# Side-chain swaps in a nanobody against a Streptomyces condensation domain-containing protein

Target, a condensation domain-containing protein from Streptomyces: MVSETPPDDYRLLVPRDWFRIDLCQDRWRPQLKLYADRRAAAHRMPSATRAELWKALRNVTEAGVAKGALEIYLRADTAESAVTPVSLLVSLMATGELPDGGADSLAELLAGRHPAATVTRPEHPAGPAVLVTTAESLDLYVEIPGRRGFLHLSFRIPVSGSTGPMGELCRAIGDSLRWSRT

Starting binder, a 124-residue nanobody: DVQLVESGGGLVHPGGSLRLSCAASGRRFSIFAMGWFRQAPGKDREFVAAIFLLVGRTYYADSVQGRFTISRDNDKNSVYLQMNSLKPEDTAVYYCAALVLSEYPRIEENYDYWGRGTQVTVSS

Structure prediction before any mutation:
């Protein structure tokens, strides 16, 4: 039985080689720029490629921040030629227009909105969950105990994709989600 | 609807502390975040701090970072603002606000419900 007591926070086991940015802090842009610059230097990127990397990272992160995203993690893809990193964006999702605010209703909504995606209801230790999978993305939604809302883990795996070893790592990170109390 | 009642304001010397409280009543289970804003005489209302009610993550304005702490008590449907190391520049009416959609908590226009405010005066 899922606990009805609301948690204070969540925990994820994200490997140390992922770069974390706390989006609740006002100065997340310099941290993202630092990551982008380090990655560009490590791969000796041409200036046009560096600009595209920065634009892509900034756009994803700004869109997340506008919707109340909490944190983002970034990691080099396993494909050595890949310029674009793998990303995890962690967000809260209010249940707004969902009839019962639960995972079954969410799964139906997402299946309707994304007919090309695979929508499933996996077992999850942290509670009722929905997983949306495309070739290049994984989106895990887990109900927050005692609240009308979900934690949303949005993985983007643009080069190596969701079905290979990086996808397996992302699934393992999502499976590590646990609620915590202080 | 949601009703918000602030308390804990008052007069304090520079360097002092105050703790503001905001009690939410009504249909609070739809609240995504709660925050504090303040308005000094003749100035625009400005963001101070916010906390997500679904999880305990927090936001602070640069001017209060390290001095103010926002917290919540879900059992009492309340949020608190602990204000330490108060400065004359902190003098303002402090407003509690509630945000019901998944939106950025620093933006005043995103908040749906507002309290009546409580006066904080920091004076030597």
């Amino acid at each position: 039985m899922v606990s009805e007591t609301p948690p204070d926070d969540y925990r994820l086991l994200v490997p140390r080689d992922w770069f974390r940015i706390d989006l609740c802090q006002d100065r997340w842009r310099p941290q993202l720029k630092l990551y982008a610059d380090r990655r560009a230097a490590a791969h000796r990127m041409p200036s046009a490629t560096r600009a595209e990397l920065w634009k892509a990272l900034r756009n994803v992160t700004e869109a997340g921040v506008a919707k109340g995203a909490l944190e983002i993690y970034l990691r080099a893809d396993t494909a050595e030629s890949a310029v674009t990193p793998v990303s995890l964006l962690v967000s809260l999702m209010a249940t707004g227009e969902l009839p019962d605010g639960g995972a079954d209703s969410l799964a139906e909504l997402l299946a309707g909105r994304h007919p090309a995606a695979t929508v499933t209801r996996p077992e999850h230790p942290a509670g009722p969950a929905v997983l949306v999978t495309t070739a290049e993305s994984l989106d895990l939604y887990v109900e927050i105990p005692g609240r009308r809302g979900f934690l949303h883990l949005s993985f983007r795996i643009p080069v190596s994709g969701s079905t290979g070893p990086m996808g397996e790592l992302c699934r393992a990170i999502g499976d590590s989600l646990r609620w915590s109390r202080t | 609807d949601v009703q918000l009642v602030e308390s804990g304001g008052g007069l304090v010397h520079p360097g002092g502390s105050l703790r503001l409280s905001c009690a939410a009543s009504g249909r609070r289970f739809s609240i995504f975040a709660m925050g504090w804003f303040r308005q000094a005489p003749g100035k625009d209302r400005e963001f101070v701090a916010a906390i997500f009610l679904l999880v305990g993550r927090t936001y602070y304005a640069d001017s209060v970072q390290g001095r103010f702490t926002i917290s919540r008590d879900n059992d009492k449907n309340s949020v608190y603002l602990q204000m330490n190391s108060l400065k004359p520049e902190d003098t303002a009416v402090y407003y509690c606000a509630a945000l019901v959609l998944s939106e950025y908590p620093r933006i005043e226009e995103n908040y749906d419900y507002w309290g009546r405010g409580t006066q904080v005066t920091v004076s030597s």

Numbering runs sequentially along each chain, without an antibody scheme. The binder's CDR2 loop covers a hydrophobic patch around target Leu70 and Leu92 and reaches the acidic Asp8 and Asp9. CDR1 touches target Leu92 and Arg148, while CDR3 meets Cys24, Asp26, Ala94 and the helical Val65 and Ala66.

No experiment stands behind these structures or outcomes; all are computed predictions. Each variant carries two swaps in the binder and is compared with the baseline, the best design so far.

## Phe52→His and Asp112→Asn

Phe52 in CDR2 packs against target Gly68, Leu70 and Leu92, while Asp112 in CDR3 makes no lasting contact. With both swaps in place, the binder is predicted to outbind the starting design by far, and it becomes the baseline.

His52 keeps both leucine contacts but leaves Gly68, and Asn112 stays off the target. A smaller, more polar ring may fit better, or losing a negative charge may help; the contacts do not settle this.

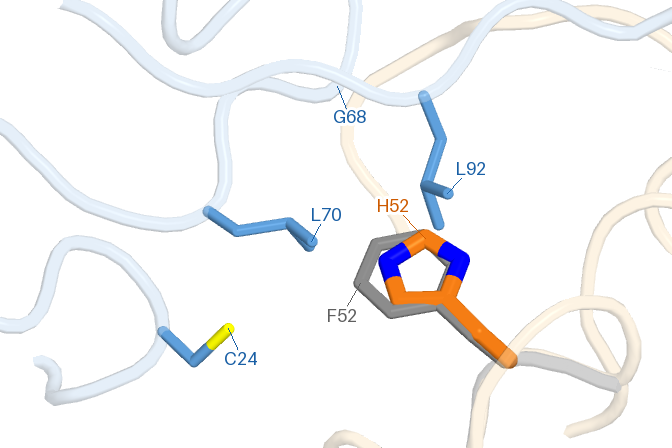
Phe52→His near target Gly68, Leu70 and Leu92, with the old side chain gray, the new one orange and target residues blue. Here and below, any dashes link polar atoms that lie close in one sampled model; the description keeps to bonds found in a majority of the models.

## His52→Phe and Tyr59→Arg

His52 rests on target Leu70 and Leu92, and Tyr59 on Cys24. The prediction for this pair is a large setback.

Phe52 touches the same leucines, and Arg59 keeps Cys24 while adding a hydrogen bond to the target Leu23 backbone. Binder Arg106 loses its bond to the Cys24 backbone. The reversal fits a preference for histidine at 52, though Arg59 could be responsible.

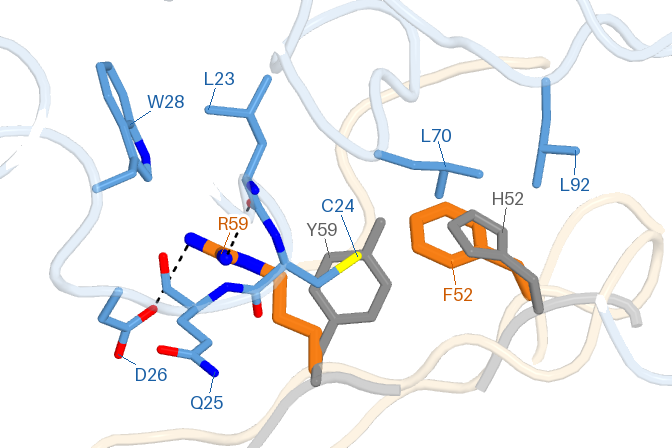
His52→Phe and Tyr59→Arg beside target Leu23, Cys24, Leu70 and Leu92.

## Val55→Gly and Arg57→Lys

Val55 touches target Leu92. Arg57 forms a salt bridge with target Asp9, hydrogen-bonds to Tyr10 and packs on Leu70, despite the like charge of nearby Arg20. If these swaps are introduced, the computed verdict is severe impairment.

No reliable binding pose emerges. Glycine removes a hydrophobic side chain, and lysine keeps the charge but lacks arginine's flat, multiply bonding tip; either loss could matter.

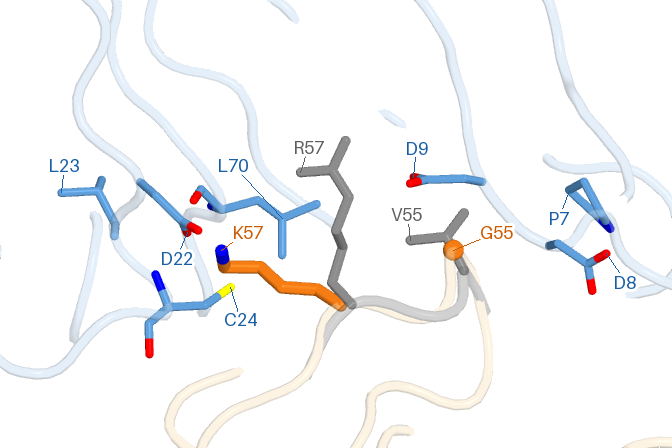
Val55→Gly and Arg57→Lys laid onto the baseline pose near target Asp8, Asp9 and Leu70.

## Val55→Ile and Ser102→Glu

Val55 contacts only target Leu92, and Ser102 in CDR3 hydrogen-bonds to the Ala94 backbone. The modeled complex suggests that the swaps tighten binding, and both carry forward.

Ile55 now also reaches target Asp9, Tyr10, Ile144 and Trp179, so its extra carbon plausibly fills a largely hydrophobic recess. Glu102 keeps the backbone bond and adds packing on target Met93. Either could supply the gain.

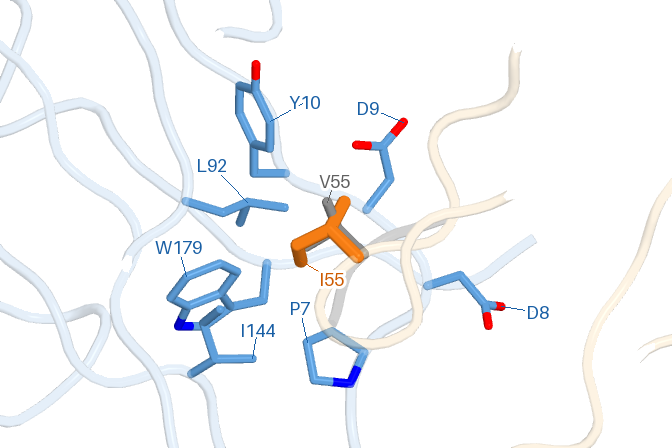
Val55→Ile among target Asp9, Tyr10, Leu92, Ile144 and Trp179.

## Gly56→Ala and Tyr104→Asp

Gly56 makes a backbone-to-backbone hydrogen bond with target Asp8. Tyr104 does likewise with target Ala66 and packs on Val65 and Ala66. After these swaps, the binder shows a predicted gain in affinity and becomes the new baseline.

Both backbone bonds survive. Ala56 adds packing on Asp8, and Asp104 keeps the helix contacts, suggesting that they need no ring. Binder Arg106 trades its backbone partner from target Cys24 to Leu23.

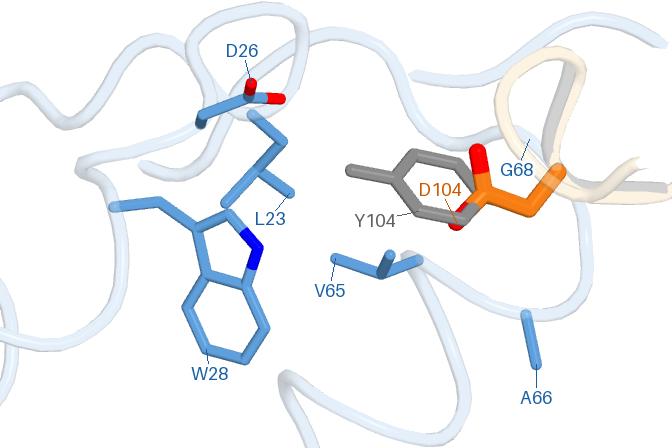
Tyr104→Asp beside target Leu23, Val65 and Ala66.

## Ser30→Asn and Asp104→Leu

Ser30 in CDR1 grazes target Arg148, and Asp104 sits against Val65 and Ala66. Against the baseline, this variant loses heavily on predicted affinity.

The model cannot place it with confidence. Since Ser30 is peripheral, the likelier cause is leucine replacing a short polar side chain at the helix.

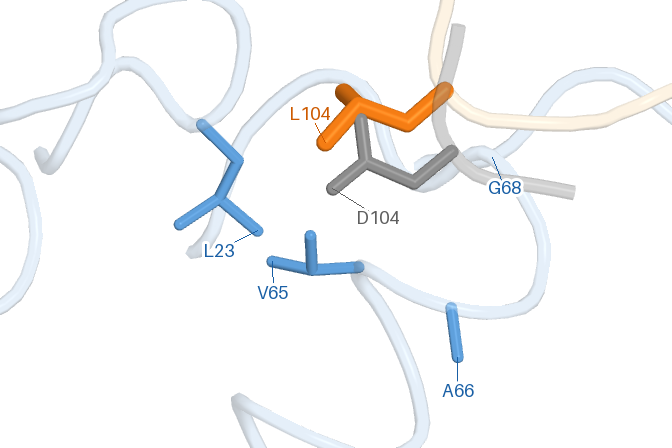
Asp104→Leu near target Val65, Ala66 and Gly68.

## Phe32→Tyr and Arg57→Val

Phe32 in CDR1 packs on target Gly68 and Leu92, while Arg57 engages Asp9, Tyr10 and Leu70. With these swaps in place, the binder is expected to fall far below the baseline.

Its pose is uncertain. Valine cannot form the salt bridge, and tyrosine's hydroxyl may be poorly accommodated at the hydrophobic patch.

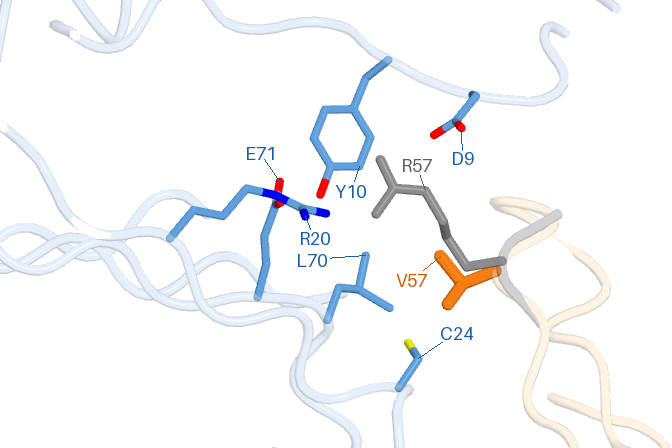
Arg57→Val laid onto the baseline pose near target Asp9, Tyr10, Arg20 and Leu70.

## Phe32→Met and Thr58→Arg

Phe32 lies on target Gly68 and Leu92, and Thr58 only brushes Cys24. The computed result is a neutral change, so the baseline stays.

Met32 packs on target Ala94 instead, and Arg58 remains marginal to the interface. A flexible hydrophobic chain can apparently substitute for the ring by finding a neighboring surface.

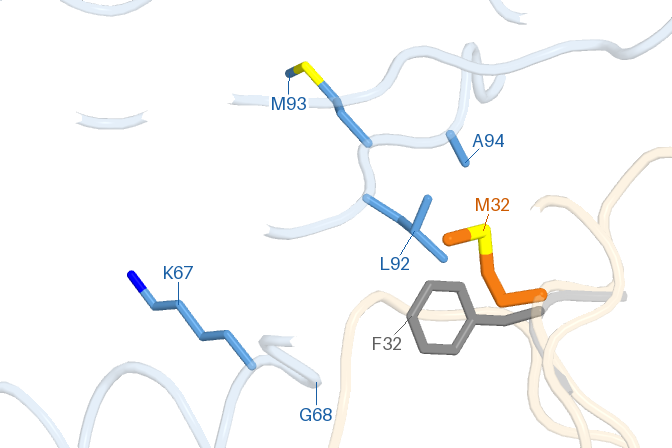
Phe32→Met near target Gly68, Leu92 and Ala94.

## Phe32→Asp and Asp104→Phe

Here the outgoing residues are Phe32, against target Gly68 and Leu92, and Asp104, against Val65 and Ala66. If both are replaced, binding is predicted to be strongly impaired.

No dependable complex results. A charge beside Leu92 is probably costly. Phe104 may contribute, although the similarly sized tyrosine fits there in earlier designs.

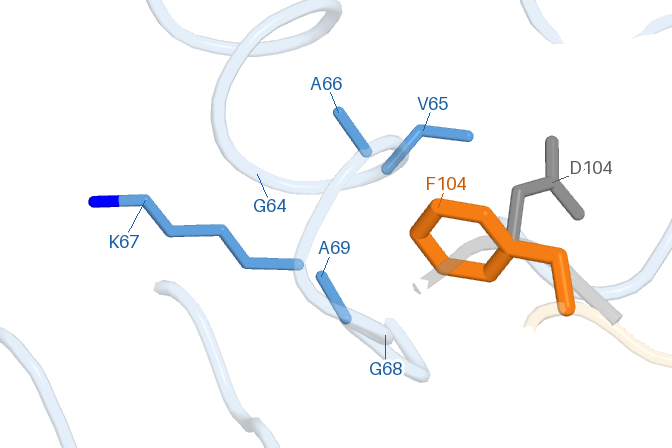
Asp104→Phe beside target Val65, Ala66, Lys67 and Gly68.

## Tyr59→Phe and Glu102→Asp

Tyr59 packs on target Cys24, while Glu102 touches Met93 and bonds to the Ala94 backbone. The modeled complex suggests that these swaps greatly loosen binding.

Phe59 keeps its contact, but Asp102 leaves both partners for a salt bridge with target Lys67. The pose shifts, separating binder Phe32, His52 and Ile55 from target Gly68, Leu70 and Tyr10, respectively. The new ion pair may pull the binder out of register.

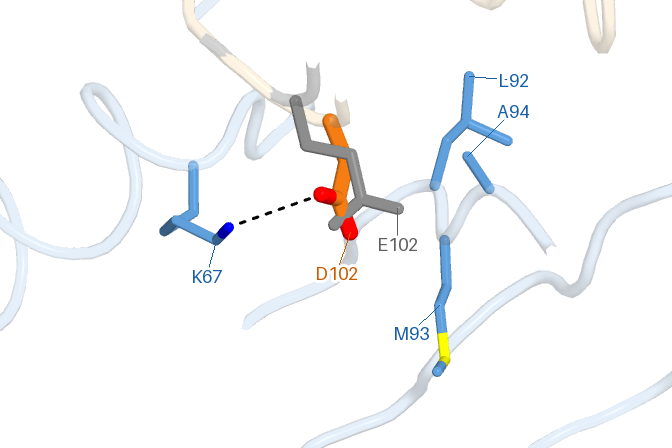
Glu102→Asp among target Lys67, Met93 and Ala94.

## Glu103→Tyr and Asp104→Tyr

Glu103 lightly touches target Ala66, Lys67 and Gly68, and Asp104 holds the backbone bond to Ala66. After these swaps, the binder shows a predicted loss in affinity.

Tyr103 makes only glancing contact. Tyr104 keeps target Val65 and bonds to the Leu23 backbone, but loses Ala66. Since Tyr104 holds that bond in earlier designs, the adjacent rings or other changed neighbors may be displacing the loop.

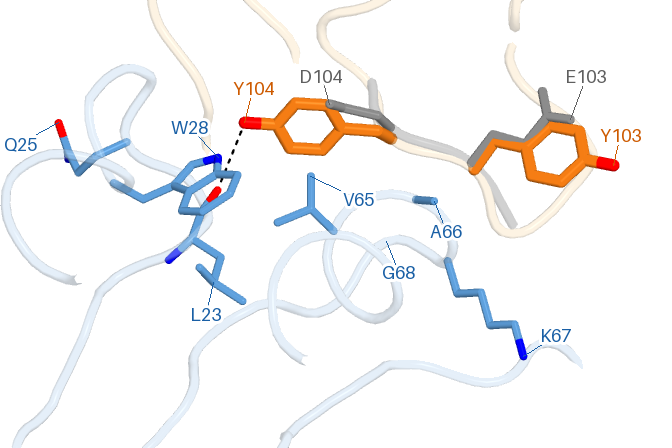
Glu103→Tyr and Asp104→Tyr near target Leu23, Val65, Ala66 and Lys67.

## Ser30→Asp and Arg106→Lys

Ser30 skims target Arg148. Arg106 forms a salt bridge with target Asp26 and bonds to the Leu23 and Gln25 backbones. Against the baseline, this variant loses by a wide margin on computed affinity.

Asp30 finds no stable partner, and Lys106 merely packs on Asp26, without the bridge or backbone bonds. Positive charge alone seems insufficient for this target loop.

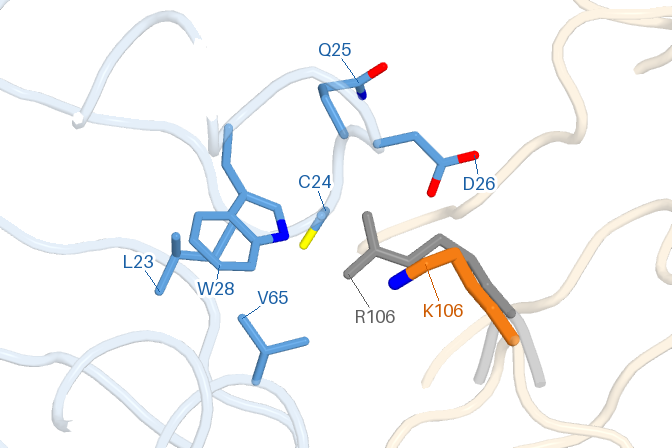
Arg106→Lys beside target Leu23, Gln25 and Asp26.

## Phe32→Val and Leu53→Ile

Phe32 covers target Gly68 and Leu92, whereas Leu53 has only slight contact with Arg147. With these swaps in place, the binder is predicted to underperform the baseline badly.

The model finds no convincing placement. Valine may be too short to reach the surfaces that phenylalanine or methionine touch, and isoleucine's branching could disturb CDR2.

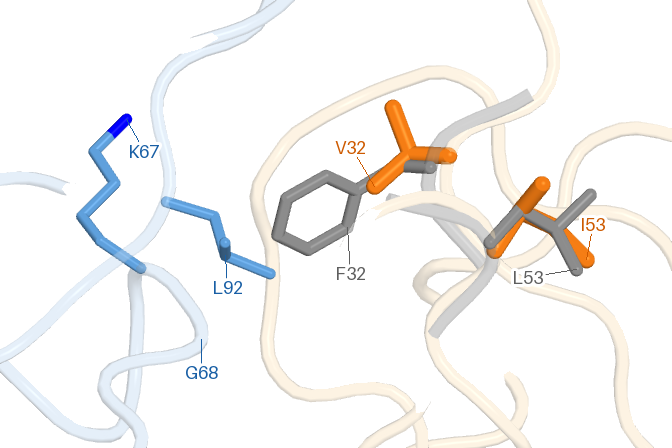
Phe32→Val and Leu53→Ile laid onto the baseline pose near target Lys67, Gly68 and Leu92.

## Arg57→Pro and Arg106→Asn

Arg57 and Arg106 form salt bridges with target Asp9 and Asp26, respectively. Replacing them amounts to a major predicted setback.

The complex is no longer well defined. Neither replacement offers arginine's charge or reach, and proline may also distort the backbone.

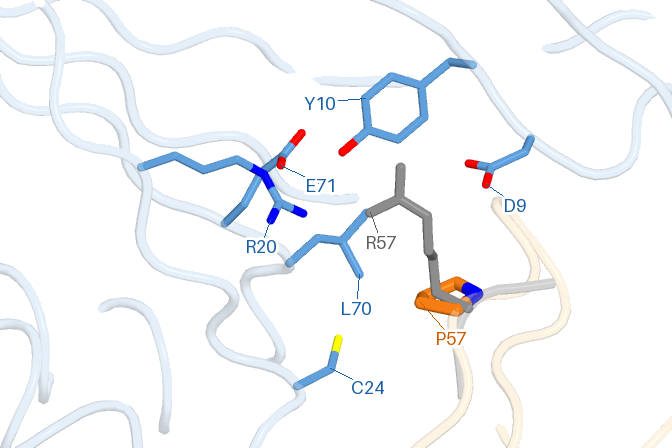
Arg57→Pro laid onto the baseline pose near target Asp9, Tyr10 and Leu70.

## Leu54→Ile and Asp104→Ile

Leu54 packs on target Leu92, Ala94, Arg147 and Gly149, and Asp104 on Val65 and Ala66. If isoleucine enters both positions, the predicted verdict is again heavy impairment.

No trustworthy pose is found. Branching next to the backbone may spoil the fit at either site.

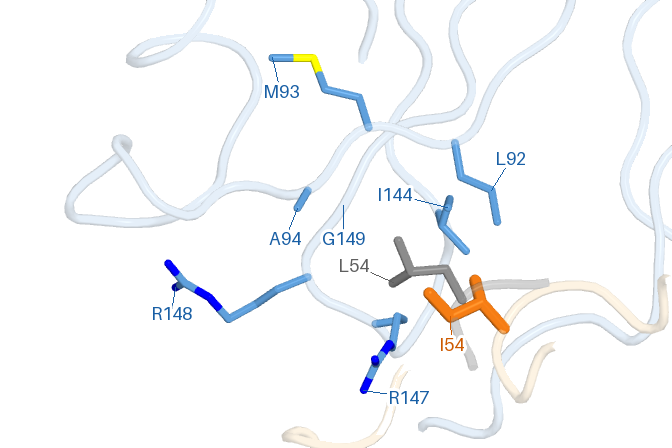
Leu54→Ile among target Leu92, Ala94, Arg147 and Gly149.

## What the target wants from a binder

The best design carries Phe52→His, Val55→Ile, Gly56→Ala, Ser102→Glu, Tyr104→Asp and Asp112→Asn. It has a confidently modeled interface and is predicted to bind far better than the start.

Final binder: DVQLVESGGGLVHPGGSLRLSCAASGRRFSIFAMGWFRQAPGKDREFVAAIHLLIARTYYADSVQGRFTISRDNDKNSVYLQMNSLKPEDTAVYYCAALVLEEDPRIEENYNYWGRGTQVTVSS

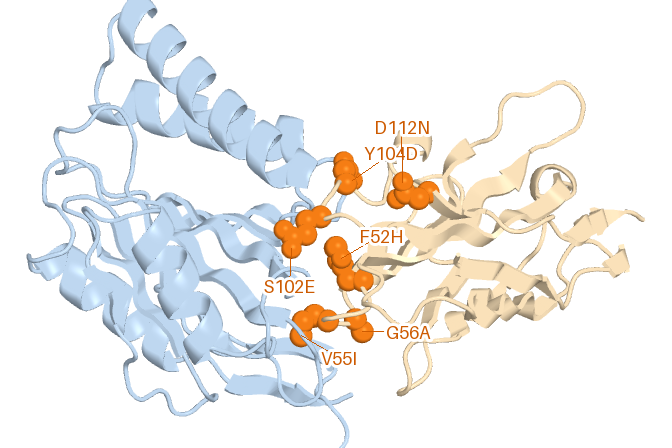
The final complex, with the target pale blue, the binder pale orange and side chains that differ from the start as orange spheres.

Because swaps come in pairs, single-position preferences remain inferences. The predictions favor close packing around target Leu92: a long hydrophobic side chain at binder position 32 (phenylalanine or methionine), histidine at 52, leucine at 54, and isoleucine at 55 reaching toward target Ile144 and Trp179. They also favor arginines at binder positions 57 and 106, which pair with target Asp9 and Asp26 and add hydrogen bonds.

Backbone hydrogen bonds complete the modeled interface, from binder Ala56 to target Asp8, Glu102 to Ala94, and Asp104 to Ala66. Binder Tyr59, on target Cys24, is best retained.

The predictions disfavor replacing either arginine, even with lysine, and disfavor short, charged or hydroxyl-bearing side chains at 32. Glycine at 55, aspartate at 102, and leucine, isoleucine or phenylalanine at 104 appear only in variants predicted to bind much worse.